Researcher: The target is a bacterial cupin type-2 domain-containing protein: MSNRTNLIELASSLPQAWRSHIVGEAAGANFKVVRMDGNAYPNEQHPFNEALLVIEGQINLELDGDIVQVRSGEVVIVPAGTPHAVSEGSHGTLVIIDSAA

The starting binder is a nanobody of 121 residues: QVQLQESGGGLVQPGGSLRLSCAASGFTFSDEFMYWVRQAPEKGLEWVSTIIPDGSFIYYADSVKGRFTVSRDNAKNTLYLQMNSLKPEDAAQYYCAKEKGDGMMSSDLYRGQGTQVTVSS

Structure prediction before any mutation:
């Protein structure tokens, strides 16, 4: 079996949107996949930096009171301790890169 | 309430084998992604593997690929890790784990108490 994973196909097969699943690790970081389904997702914050990489579609990220639209091929780094939420219209496949610990 | 109980650890020589088990209760095991993670002394938690609910896809860390095999028995609510060709670097506390909820950007994990794997000649 190949070492490669088609993350778009995997995300589209997920039974629940807005749940992240670990599919890999590199350089001390976990790689997680999320299916986005157009719905908003409530505010979160974390004690670590995390990358939100969109490989299909877009995420409408509420960050510091502004909406930041992150489209396919784009990444945003959310600094530790920064509250952030997902506004409606976010769809496609999101890759989250964050610390295991 | 979620309960995960790992067993099967022990002392083995390099090149040896062990099979770990994880008994799960308090949630619908057959609906969940399940994980093996490990922690060596004074090191952070290391992801080892992911298995999807029906077991049709399994993902491994490069350091264990080809040597470790994950399986699940959804009828018995049990997760397994078959470890072959063990190396000293595999010595760690091994935990099975599941996601705590539906958190998207911060996925805390439930994990059990772990089971110790020691590899020494």
């Amino acid at each position: 079996m190949s070492n490669r994973t088609n993350l778009i196909e995997l995300a589209s097969s997920l039974p629940q949107a807005w749940r992240s699943h670990i599919v890999g690790e590199a350089a001390g970081a976990n790689f997680k996949v999320v299916r986005m389904d157009g719905n908003a997702y409530p505010n979160e914050q974390h004690p670590f930096n995390e990358a939100l990489l969109v490989i299909e579609g877009q995420i409408n990220l509420e960050l510091d009171g502004d909406i930041v639209q992150v489209r396919s091929g784009e990444v945003v780094i959310v600094p530790a301790g920064t509250p952030h939420a997902v506004s409606e219209g976010s769809h496609g496949t999101l890759v989250i890169i964050d610390s295991a610990a | 309430q979620v309960q995960l109980q790992e067993s099967g650890g022990g002392l083995v020589q390099p090149g040896g084998s062990l099979r770990l088990s994880c008994a799960a209760s308090g949630f619908t095991f057959s609906d969940e992604f399940m994980y093996w993670v490990r922690q060596a002394p004074e090191k952070g938690l290391e992801w080892v593997s992911t298995i999807i609910p029906d077991g049709s896809f399994i993902y491994y860390a490069d350091s264990v690929k080809g040597r470790f095999t994950v399986s699940r028995d959804n009828a018995k609510n049990t997760l397994y890790l078959q470890m072959n060709s063990l190396k000293p670097e595999d010595a760690a506390q091994y935990y099975c784990a599941k996601e705590k909820g539906d958190g998207m950007m911060s996925s805390d994990l439930y994990r059990g108490q772990g089971t110790q794997v020691t590899v020494s000649s």

Where do they meet?

Modeller: The structures here are computed, and each effect on binding is a judgement of a predicted interface rather than a measurement. Binder Y35 in CDR1 and T50 in CDR2 hydrogen-bond to the backbone of target I22, while framework W47 lies along that strand from I22 to E25. Binder E32 and E99 form salt bridges with target R19. In CDR3, M104 rests against target W18, V34 and Y41, and the M105 backbone hydrogen-bonds to target E44.

Researcher: Does E99R with G103E, both in CDR3, improve binding over the start?

Modeller: No, predicted binding declines sharply. E99 pairs with target R19 and hydrogen-bonds to H21, while G103 only grazes the target. The mutant cannot be placed reliably. Arginine facing R19 could be repelled, but either mutation may be responsible.

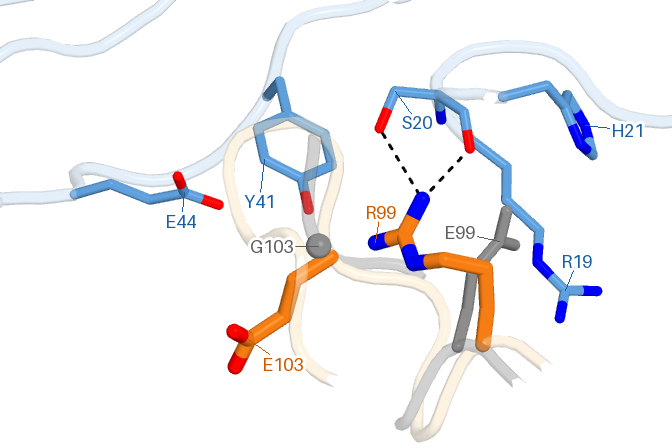
E99R and G103E near target R19, H21, Y41 and E44, with old side chains gray, new ones orange and target residues blue. Throughout, dashed lines are the polar contacts of just the one model drawn; only those that persist from model to model count as bonds in the text.

Researcher: How does E32P with S107G stack up against the start?

Modeller: Behind it, by prediction. Proline removes the CDR1 charge that pairs with target R19, and glycine replaces a CDR3 serine that skims target K32. The mutant's binding position is uncertain, so the missing salt bridge is only a plausible cause.

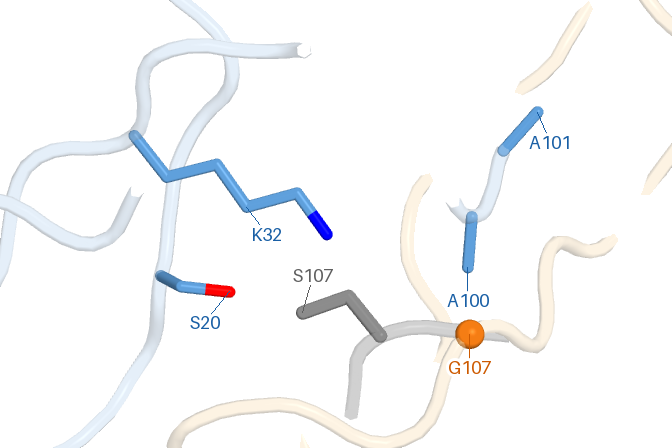
S107G beside target S20, K32, A100 and A101.

Researcher: How does Y35G change affinity?

Modeller: It probably lowers it greatly, according to the prediction. Glycine has neither the ring that lies against target I22 nor the hydroxyl that bonds to its backbone. No dependable arrangement emerges, suggesting that the tyrosine anchors the binder on this strand.

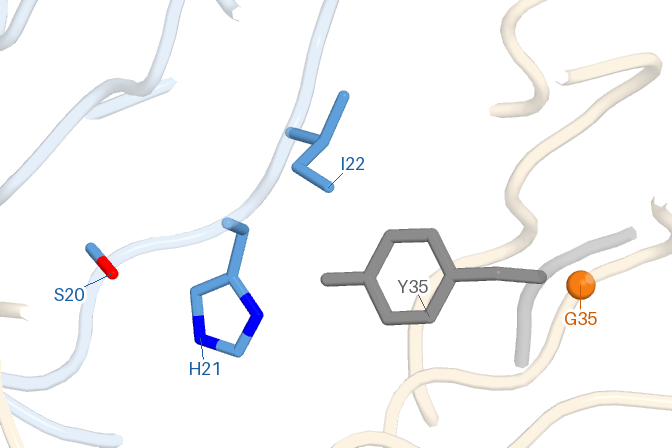
Y35G beside target S20, H21 and I22.

Researcher: Does S106D, in CDR3, improve binding?

Modeller: No, modelled binding is on a par with the start. Serine brushes target H46 and F48, and aspartate settles more closely against H46. That contact apparently adds little, and the mutation is not kept.

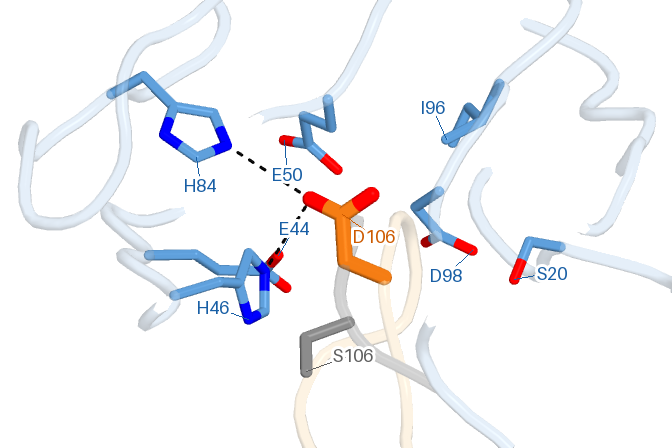
S106D among target E44, H46, E50 and D98.

Researcher: Where does M105I with S107T stand against the start?

Modeller: Roughly level in predicted binding. The backbone hydrogen bond from M105 to target E44 gives way to isoleucine contacts with target H46, E50 and I96. Threonine at 107, like serine, hardly reaches the target. Gains and losses may cancel, and neither mutation stays.

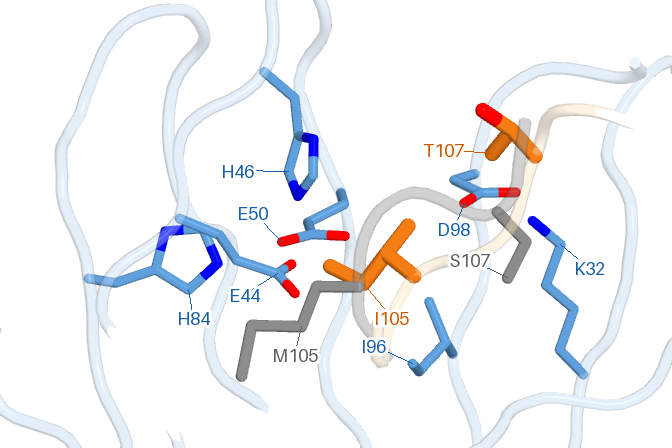
M105I and S107T near target K32, E44, H46, E50 and I96.

Researcher: What does G103I do to affinity?

Modeller: It is expected to leave it about unchanged. Isoleucine reaches target E44, where glycine makes only glancing contacts nearby, but binder M104 loses its contact with target V34. This looks like an even trade, so glycine stays.

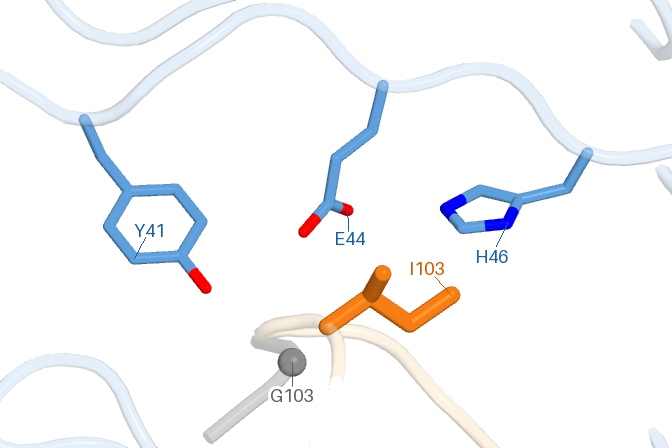
G103I beside target Y41, E44 and H46.

Researcher: Is binding improved by F33V, in CDR1, with M104P?

Modeller: No, it is computed to be on a par. Valine keeps phenylalanine's contact with target H21 but loses L14. Proline retains target W18 and Y41, exchanging V34 and a backbone bond to Y41 for contacts with E44 and V86. Binder Y35 moves its hydrogen bond from the backbone of target I22 to that of S20, and binder E99 loses its bond to target H21. The interface seems to adjust without net benefit, so neither is kept.

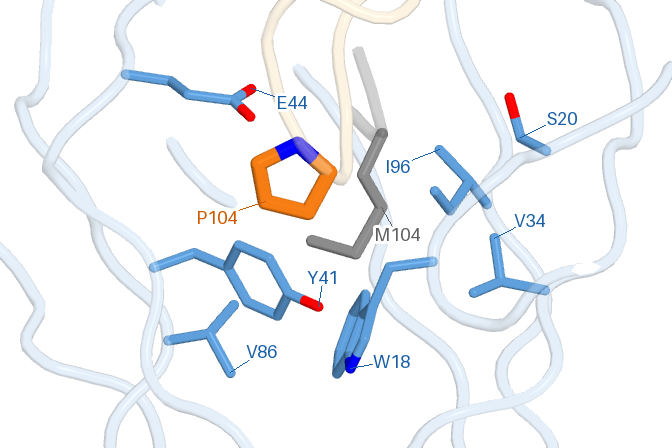
M104P among target W18, V34, Y41, E44 and V86.

Researcher: How does F33R with M105H compare with the start?

Modeller: Far behind it in the prediction. F33 lies against target L14 and H21, and M105 bonds to target E44 through its backbone. Both nonpolar side chains become polar, which could make them costlier to bury, but there is no trustworthy placement to show what happens.

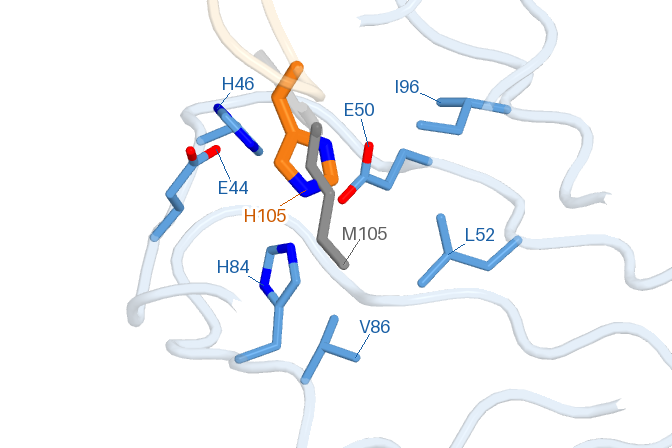
M105H among target E44, H46, E50, L52 and H84.

Researcher: How do Y59W, in CDR2, and G103R together change affinity?

Modeller: They probably raise it, by prediction, making this the best design so far, and both carry forward. Tryptophan keeps tyrosine's contacts with target T5 and V23, extends to L10 and hydrogen-bonds to T5. R103 only brushes target W18 and Y41. The larger ring, covering more nonpolar surface, is an appealing explanation, but the gain belongs to the pair.

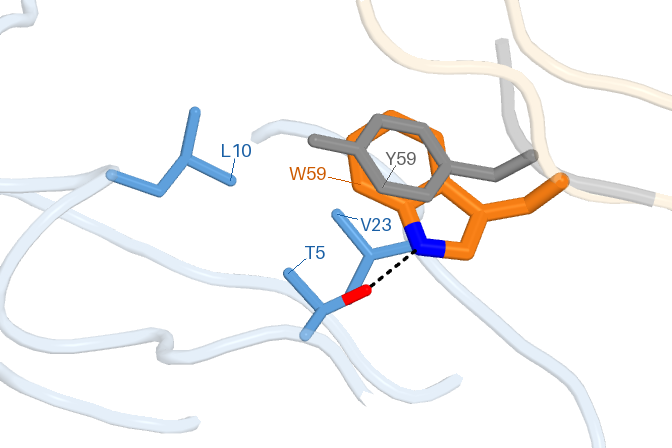
Y59W beside target T5, L10 and V23.

Researcher: Does adding M105P and S106L improve on that design?

Modeller: No, predicted binding declines. In that design M105 touches target H84 and I96 and bonds to E44 through its backbone. Proline instead meets target W18, V34, Y41 and I96, while L106 leans on target H46. Proline has no backbone NH to donate, which may explain the lost E44 bond, though leucine could share the blame for the decline.

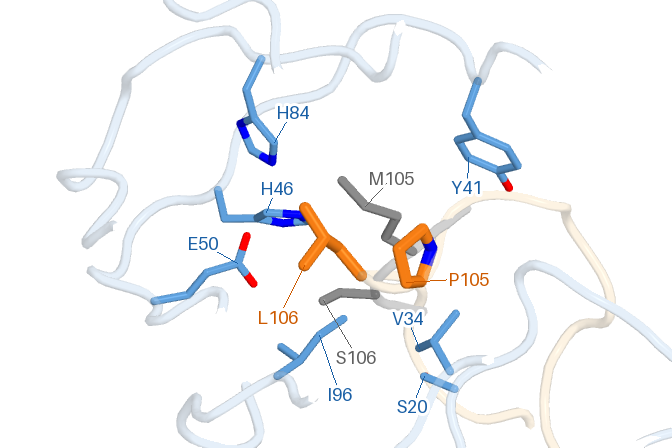
M105P and S106L near target V34, Y41, H46, H84 and I96.

Researcher: How does E99D with R103G stack up against the best design so far?

Modeller: Behind it in modelled binding. Aspartate keeps the hydrogen bond to target H21 but loses glutamate's salt bridge to R19 and its packing against both, plausibly because it is one carbon shorter. Position 103 makes little contact either way, although removing its positive charge may also matter.

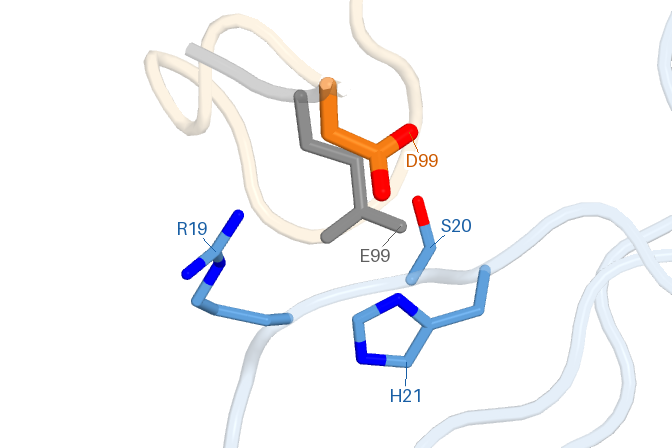
E99D beside target R19, S20 and H21.

Researcher: What happens to affinity with Y35L?

Modeller: It is predicted to fall steeply. Leucine still touches target I22 but cannot hydrogen-bond to its backbone. Binder E99 picks up a bond to that backbone and loses its salt bridge with target R19. Nonpolar contact alone appears insufficient at 35.

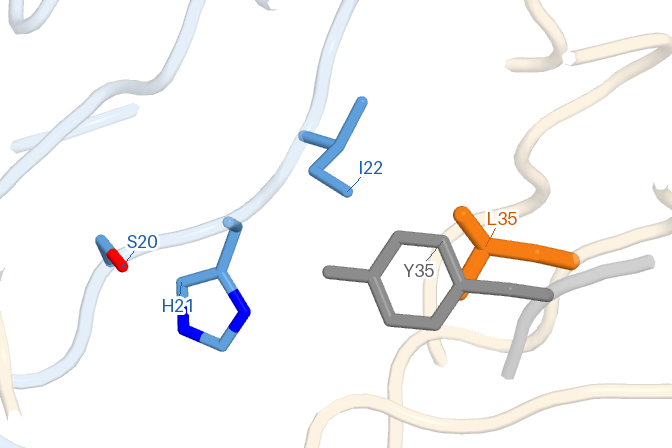
Y35L beside target S20, H21 and I22.

Researcher: Does Y35V improve binding?

Modeller: No, computed binding declines greatly. Valine is short and lacks the hydroxyl that bonds to target I22, and the mutant finds no convincing position on the target. Together with glycine and leucine, it suggests that this site needs tyrosine's reach and its ability to bond to the target backbone.

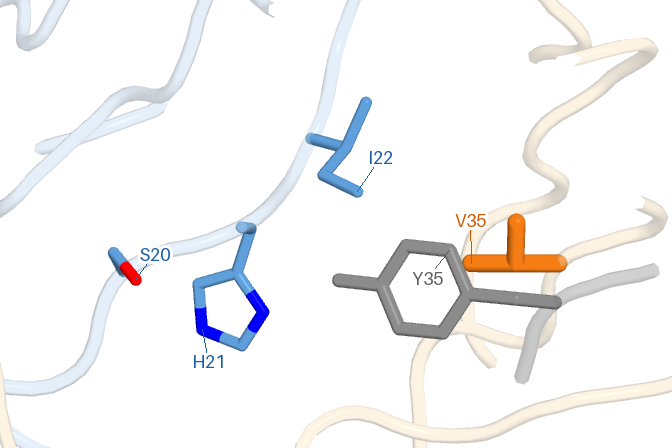
Y35V beside target S20, H21 and I22.

Researcher: Where does M105F stand against the best design so far?

Modeller: Ahead of it in the prediction, so F105 joins W59 and R103. Phenylalanine keeps the backbone bond to target E44 and the contact with H84. It leaves target I96 and nestles against E44, E50, L52, L61 and V86. Binder R103 now contacts target E44, and binder S106 hydrogen-bonds to it. A rigid, nonpolar ring probably fills this pocket better and steadies the surrounding loop.

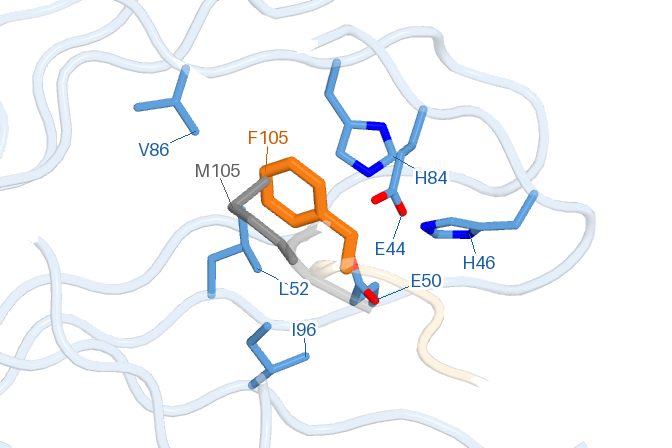
M105F among target E44, E50, L52, H84, V86 and I96.

Researcher: How does R103N with S106H change affinity?

Modeller: It is expected to lower it. With F105 present, R103 forms a salt bridge with target E44 and bonds to the Q45 backbone, whereas asparagine merely touches E44. H106 still contacts target H46 and F48 but trades serine's bonds to E44 for bonds to K32 and D98. Binder S107 also loses its bonds to target S20 and K32. The thinner network around target E44 may be the cause, and both mutations contribute to thinning it.

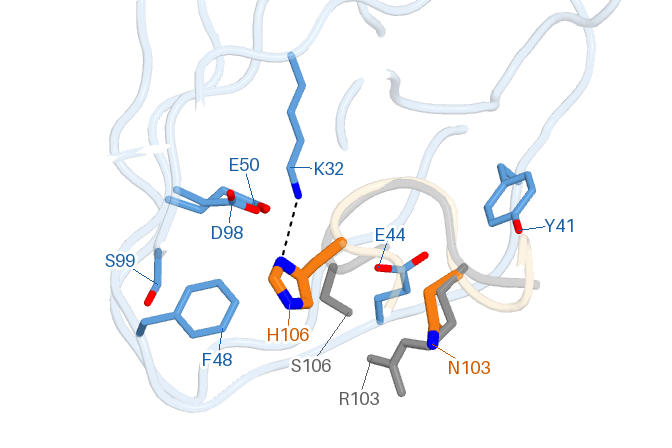
R103N and S106H near target K32, E44, F48 and D98.

Researcher: Does F105Y improve on the best design so far?

Modeller: No, predicted binding declines sharply. Tyrosine loses phenylalanine's contacts with target L52, L61 and V86, picking up Y41, H46 and I96. The hydrogen bonds from binder positions 105 and 106 to target E44 disappear. The added hydroxyl likely fits poorly at the nonpolar end of the pocket, displacing the ring and its neighbour.

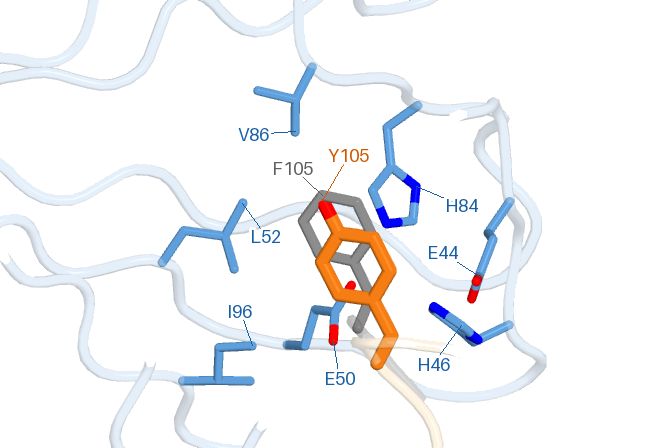
F105Y among target E44, H46, L52, H84, V86 and I96.

Researcher: How does S107N stack up?

Modeller: Roughly level with the best design so far, as modelled. Serine here hydrogen-bonds to target S20 and K32, while asparagine bonds to the S20 backbone. The link to K32 seems dispensable in this setting, but with no gain, serine stays.

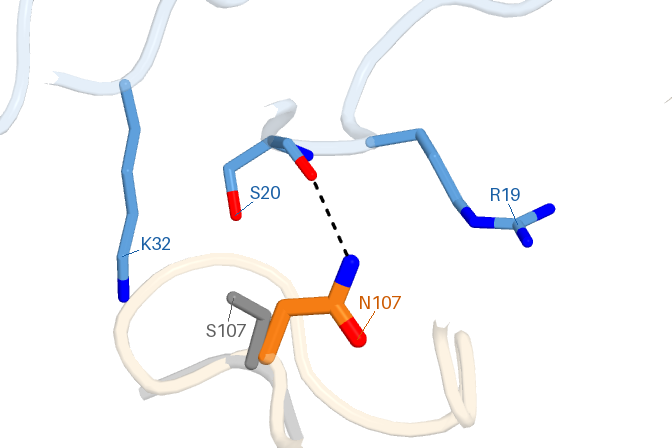
S107N beside target R19, S20 and K32.

Researcher: How does F105N change affinity?

Modeller: The prediction is that it lowers it. Asparagine keeps the backbone bond to target E44, touches I96 and hydrogen-bonds to K32, E50 and D98. It gives up the ring's contacts, including target L52, L61 and V86, and binder S106 loses its hold on target E44 and H46. The new polar bonds may partly compensate, which would fit a smaller setback than with tyrosine.

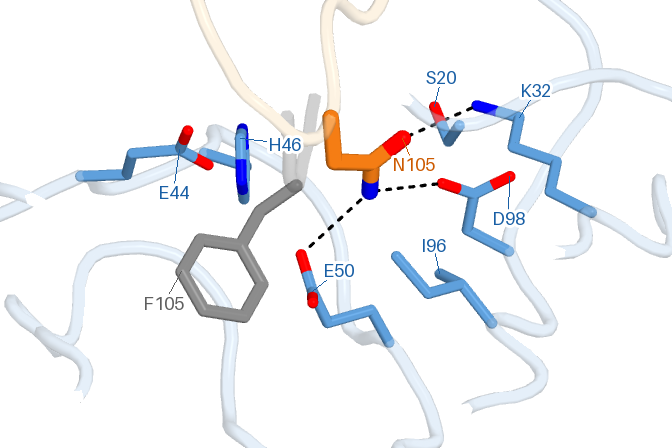
F105N among target K32, E44, E50, I96 and D98.

Researcher: Which design is best overall?

Modeller: The one carrying Y59W, G103R and M105F, which has a confidently modelled interface and is predicted to bind far better than the start: QVQLQESGGGLVQPGGSLRLSCAASGFTFSDEFMYWVRQAPEKGLEWVSTIIPDGSFIWYADSVKGRFTVSRDNAKNTLYLQMNSLKPEDAAQYYCAKEKGDRMFSSDLYRGQGTQVTVSS

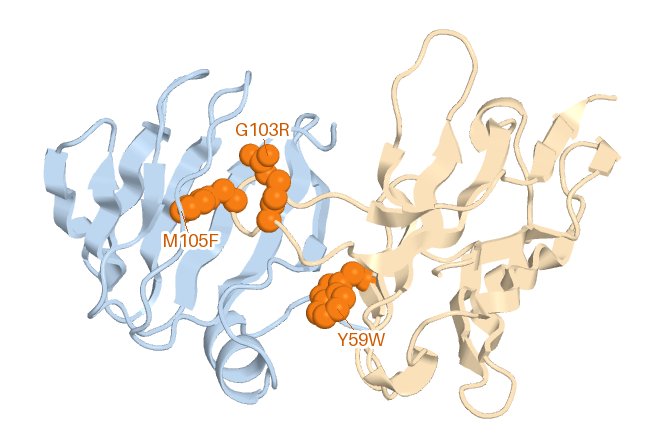
The whole final complex, with the target pale blue, the binder pale orange and the side chains from Y59W, G103R and M105F as orange spheres.

Researcher: What does this target want from a binder?

Modeller: The predictions favor a hold on two regions. Along the target strand around I22, they favor binder Y35, with its ring and hydroxyl, supported by W47 and T50. Tryptophan at binder 59 covers target T5, L10 and V23, though its benefit appears only in combination with R103. Glutamates at binder 32 and 99 complement target R19.

At the pocket lined by target L52, L61 and V86, they favor a nonpolar aromatic ring, phenylalanine, at binder 105. Around it, binder R103 and S106 supply charge and hydrogen bonds to target E44, while binder M104 covers target W18, V34 and Y41. Binder 107 accepts serine or asparagine.

They disfavor glycine or aliphatic side chains at binder 35 and polar replacements for F105. Mutants that shorten or reverse the charged side chain at 99, remove the charge at 32 or weaken the bonds to target E44 also fall behind, although for 32 and 99 a second mutation is always present. New contacts alone are a poor guide, because they often come at the expense of those a neighbour already makes.